Editing an antibody Fv against a Megamimivirinae GTP-binding protein

A tyrosine on a helix near the N-terminus is the landmark of this site on the target, a GTP-binding protein from Megamimivirinae. All structures and effects on binding described here are computed predictions, not measurements.

Target: MSHNIASTIRNYYPKLFVKETIQNDFKLPPEKYDGHIEYKRTLINCDNIKIEQYATQMKWRIFQRKKLRATYFIGVDDDGSIYGLDNNELFESFKCFIEIANKINASIIGVNVIQINNKIIIKTGVMKKKMENEYIDFEDNNNY

Starting Fv: VH: EVTLKESGPALVKPTQTLTLTCTFSGFSASSQGVGVGWIRQPPGKALEWLANIHWNDEKSYNPSLKNRLTISKDTSKNQVVLTMTNMDPVDTATYYCARLFLTTIYVWGQGTMVTVSS VL: DIQMTQSPSSLSASVGDRVTITCLASEDIENQLAWYQQKPGKAPKLLIYAASLLQSGVPSRFSGSGSGTDYTLTISSLQPEDFATYYCQQNYSDSWTFGGGTKVEIK

Numbering is sequential along each chain, not an antibody scheme. At the start, target Tyr12 lies against heavy-chain Trp55, Leu102 and Thr103. Heavy-chain Phe101 rests on a second target helix, at Lys95, Ile98 and Glu99, while the light chain meets that helix around Phe91. Each design is made from the current lead, initially the starting Fv.

1. The likely effect of heavy-chain F101T is that binding gets much weaker. This CDR-H3 ring covers target Lys95, Ile98 and Glu99, and with threonine the complex cannot be modelled reliably. Threonine is probably too short to span the isoleucine and the carbon stems of its charged neighbours.

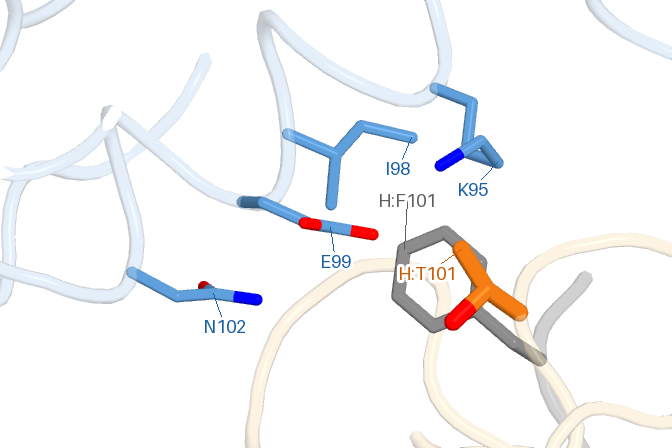
Heavy-chain F101T, with the old side chain gray, the new one orange, and target Lys95, Ile98, Glu99 and Asn102 blue. Throughout, dashed lines are the polar contacts of just the one model drawn; some don't hold up in repeat predictions, and the text doesn't count them.

2. Light-chain Y49F is predicted to leave the Fv far less able to bind. This framework tyrosine lies against target Phe91 and hydrogen-bonds to Glu92. Phenylalanine lacks only the hydroxyl, yet no dependable binding mode emerges, so a ring here may need that polar tip.

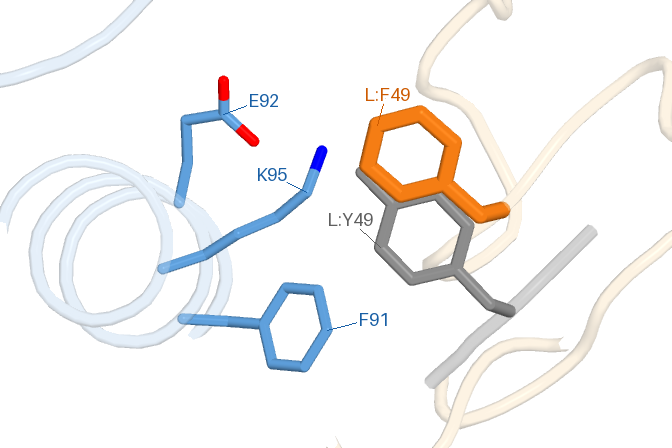
Light-chain Y49F beside target Phe91, Glu92 and Lys95.

3. Heavy-chain L102M with light-chain Y49E, built from the current lead, is modelled as a much weaker binder. Heavy-chain Leu102 normally touches target Tyr12 and Ile98. Methionine is more flexible, and the new glutamate could repel target Glu92, but the uncertain structure cannot separate these effects.

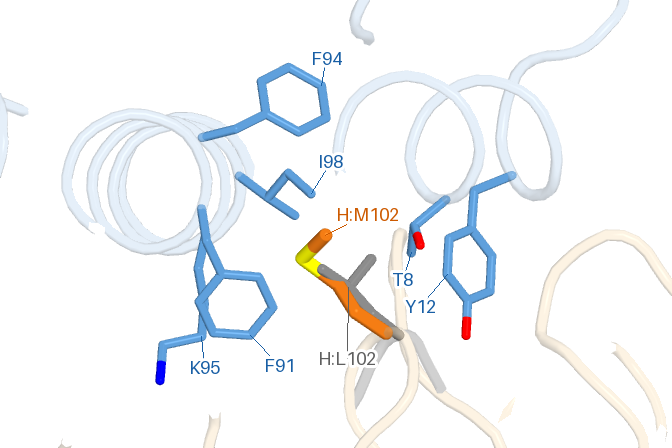
Heavy-chain L102M among target Tyr12, Phe91, Phe94, Lys95 and Ile98.

4. Heavy-chain Q32F plus Y106E versus the current lead: a large predicted advantage to the lead. In CDR-H1, Gln32 hydrogen-bonds to target Asn102 and the backbone of Ala106 and Ile108, which a phenylalanine side chain cannot do. Y106E also removes a ring from target Lys95. Either loss could explain why the variant docks unconvincingly.

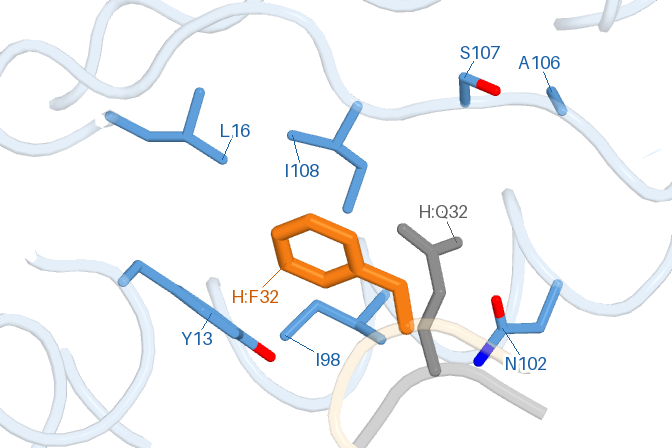
Heavy-chain Q32F near target Tyr13, Asn102, Ala106 and Ile108.

5. The expected effect of heavy-chain Q32R with light-chain E30Y is much weaker binding, with no trustworthy placement. Arginine may be too long for the glutamine's niche. Light-chain Glu30 bonds to target Asn4 through its backbone, so that contact says little about the tyrosine's effect.

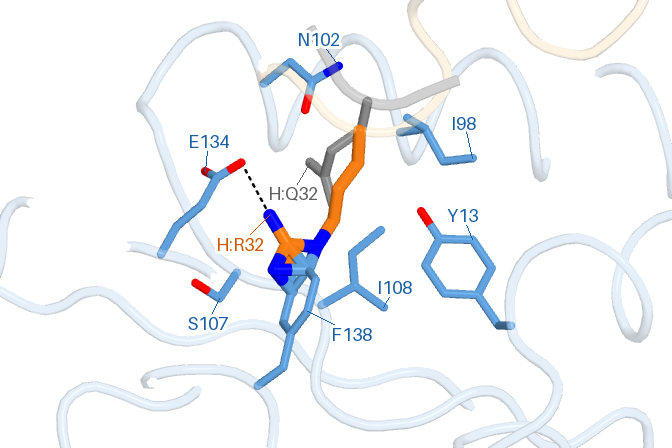
Heavy-chain Q32R near target Tyr13, Ile98, Asn102 and Ile108.

6. Heavy-chain Q32L with G33R is predicted to leave the Fv far less able to bind. Leucine gives up the glutamine's side-chain hydrogen bonds, and arginine adds bulk and charge where glycine only grazes target Tyr12. The model is too uncertain to show which matters.

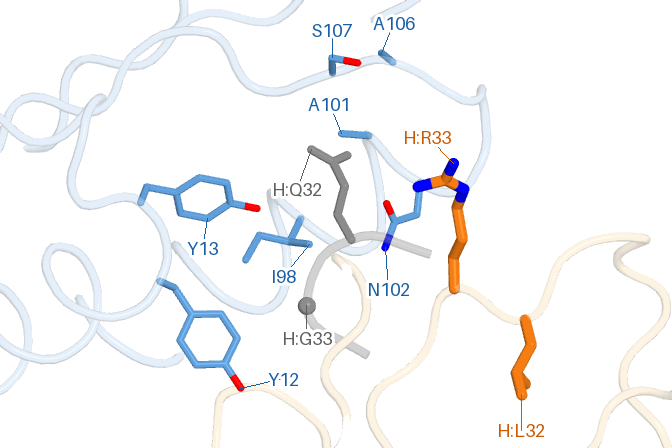
Heavy-chain Q32L and G33R, overlaid on the earlier pose, near target Tyr12, Tyr13, Ile98 and Asn102.

7. Adding heavy-chain G33L and light-chain S52Y to the current lead gives a much weaker predicted binder. In CDR-L2, Ser52 hydrogen-bonds to target Asn88, a geometry tyrosine is unlikely to reproduce. Leucine adds a purely hydrophobic branch near target Tyr12, but neither new side chain can be placed with confidence.

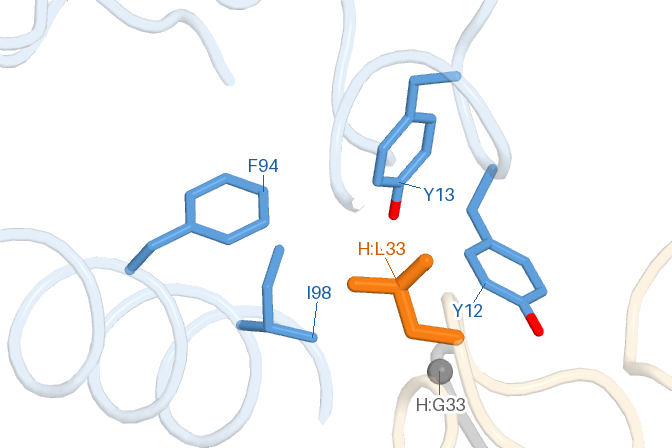
Heavy-chain G33L beside target Tyr12, Tyr13, Phe94 and Ile98.

8. Heavy-chain L102Y plus T103Q versus the current lead: the computed advantage goes heavily to the lead. Both original CDR-H3 residues press against target Tyr12 and hydrogen-bond to it through their backbones. Larger side chains might displace the loop, though there is no reliable structure to confirm this.

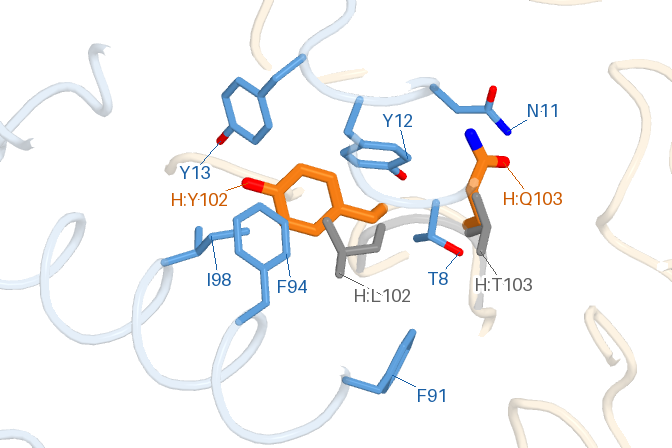
Heavy-chain L102Y and T103Q, overlaid on the earlier pose, near target Asn11, Tyr12 and Ile98.

9. The likely effect of light-chain E30L with Y49L is that binding gets much weaker. The docking becomes ambiguous. Leucine cannot keep the tyrosine's hydrogen bond to target Glu92, and the other edit puts a greasy group near polar target Asn4; either may contribute.

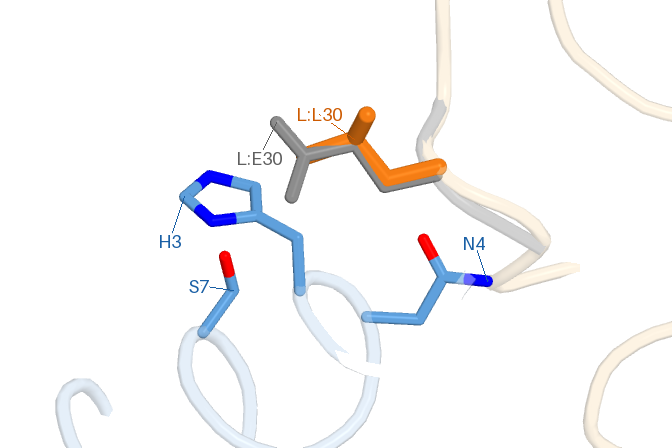
Light-chain E30L, overlaid on the earlier pose, near target His3, Asn4 and Ser7.

10. Heavy-chain Q32Y with light-chain Y49Q is expected to leave the Fv far less able to bind. One edit puts a bulky ring where an amide bonds to the target backbone, and the other takes a ring off target Phe91. No credible complex results, so their shares are unknown.

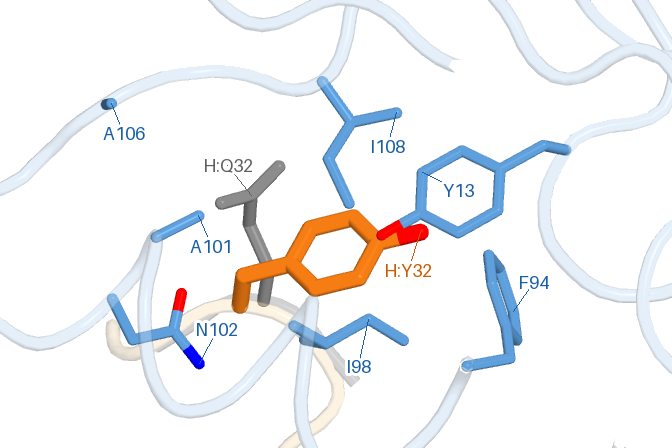
Heavy-chain Q32Y, overlaid on the earlier pose, near target Tyr13, Asn102, Ala106 and Ile108.

11. Heavy-chain Q32E with T103K, built from the current lead, is the stronger predicted binder and becomes the lead. Heavy-chain Glu32 keeps its backbone bond to target Asn102 but trades the amide's hydrogen bonds for one to target Tyr13, nestling among Tyr13, Ile98, Ser107 and Ile108. Heavy-chain Lys103 still lies on target Tyr12 and now bonds to the Asn11 backbone instead. Light-chain Gln32 picks up target Thr8 and Asn11, while heavy-chain Trp55, heavy-chain Leu102 and light-chain Glu30 let go of target Tyr12, Ile98 and Asn4, respectively. Glutamate's glutamine-like shape and lysine's reach both plausibly help, but neither edit is tested alone.

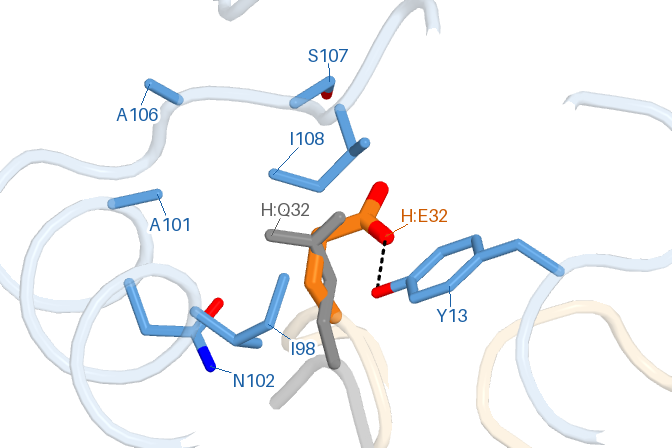
Heavy-chain Q32E among target Tyr13, Ile98, Asn102, Ser107 and Ile108.

12. Heavy-chain S30G plus S31Y versus the current lead: predicted advantage to the lead. Both serines make only marginal contact, whereas the glycine backbone bonds to target Lys129 and the tyrosine leans on target Asn102. Light-chain Gln32 switches its hydrogen bond from target Asn11 to Thr8. These contacts do not explain the decline.

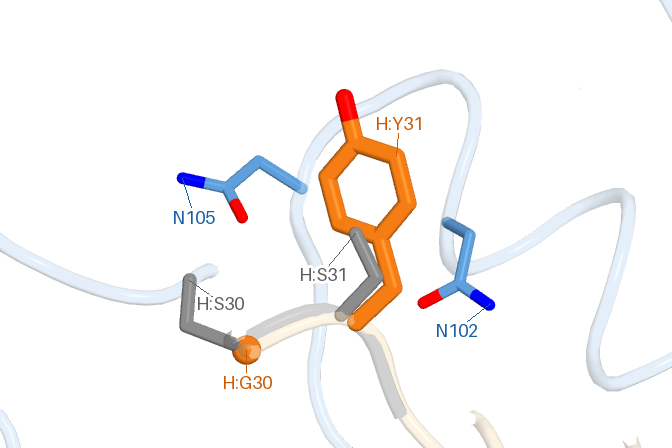
Heavy-chain S30G and S31Y near target Asn102 and Asn105.

13. The likely effect of light-chain N31S is that binding stays about the same. Serine touches and hydrogen-bonds to target Asn4, which the asparagine only skims, and other contacts appear at target Ser7, Thr8 and Asn11. Such polar contacts may merely replace those with water. The edit is not kept.

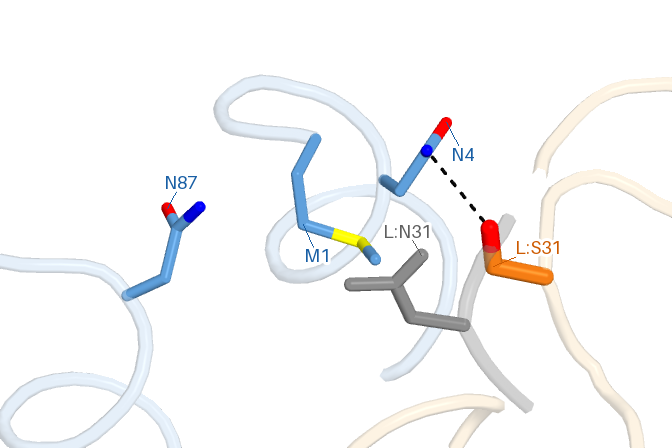
Light-chain N31S near target Met1, Asn4 and Asn87.

14. Light-chain Y49W is predicted to leave the Fv much less able to bind. In the current lead, the tyrosine sits against target Phe91 and Lys95 and bonds to Glu92. The wider indole probably fits poorly and cannot mimic the hydroxyl, and the variant finds no well-defined position.

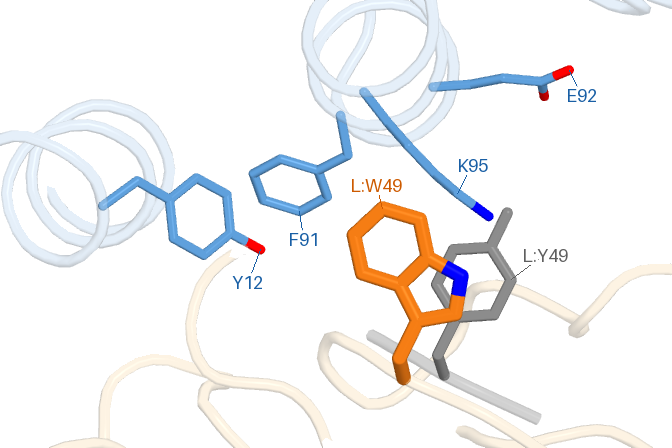
Light-chain Y49W beside target Tyr12, Phe91, Glu92 and Lys95.

15. Heavy-chain G33Q, made on the current lead, is modelled as the stronger binder and is carried forward. Where glycine scarcely reaches target Tyr13, glutamine fits against Tyr12, Tyr13 and Ile98 and hydrogen-bonds to the Tyr12 backbone. It seems to fill a gap while satisfying a polar group. Heavy-chain Ser31 also gains contact with target Asn102, although light-chain Gln32 loses target Thr8 and Asn11.

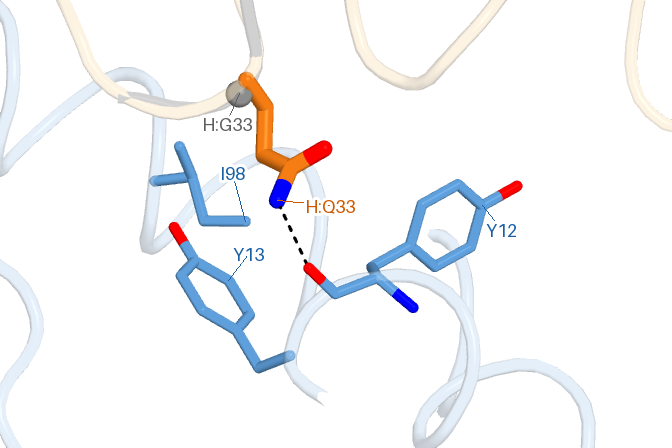
Heavy-chain G33Q beside target Tyr12, Tyr13 and Ile98.

16. Heavy-chain S31D plus light-chain Y49N versus the current lead: predicted advantage to the variant, which takes over. The aspartate rests on target Asn102 as serine does, and heavy-chain Glu32 again meets target Ile98. The asparagine only brushes target Tyr12 and Phe91, giving up the tyrosine's packing and its bond to target Glu92, and light-chain Ala50 leaves Phe91 too. The contacts do not readily explain the gain, and neither edit can claim it, but the tyrosine is evidently dispensable in this background.

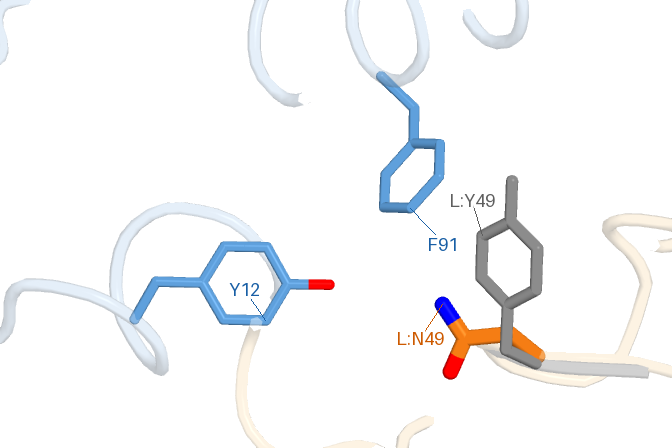
Light-chain Y49N, with the old binder overlaid on the new pose, near target Tyr12 and Phe91.

17. The expected effect of heavy-chain F101T on this lead is much weaker binding. Threonine hardly reaches target Lys95 and loses Ile98 and Glu99 altogether. This supports the inference that the helix needs a broad hydrophobic surface laid across it.

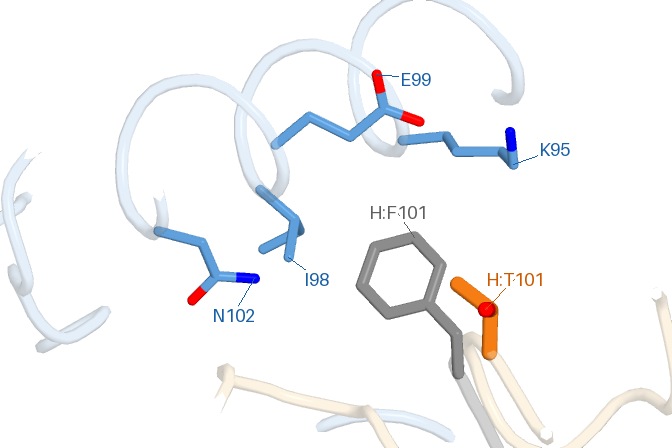
Heavy-chain F101T beside target Lys95, Ile98, Glu99 and Asn102.

The best overall is design 16, carrying heavy-chain S31D, Q32E, G33Q and T103K with light-chain Y49N. Its interface is modelled with confidence, and it is predicted to bind far better than the starting Fv.

Final Fv: VH: EVTLKESGPALVKPTQTLTLTCTFSGFSASDEQVGVGWIRQPPGKALEWLANIHWNDEKSYNPSLKNRLTISKDTSKNQVVLTMTNMDPVDTATYYCARLFLKTIYVWGQGTMVTVSS VL: DIQMTQSPSSLSASVGDRVTITCLASEDIENQLAWYQQKPGKAPKLLINAASLLQSGVPSRFSGSGSGTDYTLTISSLQPEDFATYYCQQNYSDSWTFGGGTKVEIK

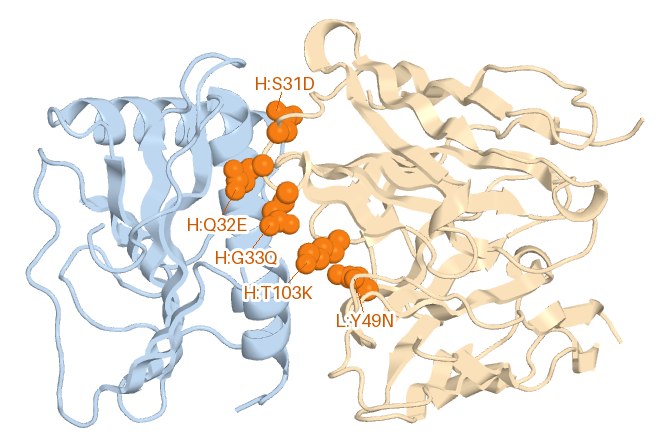
The final complex, with the target pale blue, the binder pale orange and side chains that differ from the start as orange spheres.

The predictions favor a binder whose heavy chain covers target Tyr12, Tyr13 and Ile98. The clearest evidence, from single edits, supports a phenylalanine ring at heavy-chain 101 and a glutamine that both packs and hydrogen-bonds at heavy-chain 33. Heavy-chain Glu32 and Lys103, favored as a pair, similarly combine a carbon stem with a polar tip. Heavy-chain Leu102 and Tyr106 add packing around target Lys95. In the final model, light-chain Leu53 covers target Phe91, and CDR-L1 supplies polar contacts, including a salt bridge from its Glu30 to target Arg10.

The predictions disfavor shrinking heavy-chain Phe101 to threonine and putting phenylalanine or tryptophan at light-chain 49, where asparagine is favored only as part of a pair. Aromatics, leucine or arginine at heavy-chain 32, and leucine or arginine at heavy-chain 33, also look risky, although each comes with a second edit. Extra contacts at the rim are not enough on their own to improve predicted binding.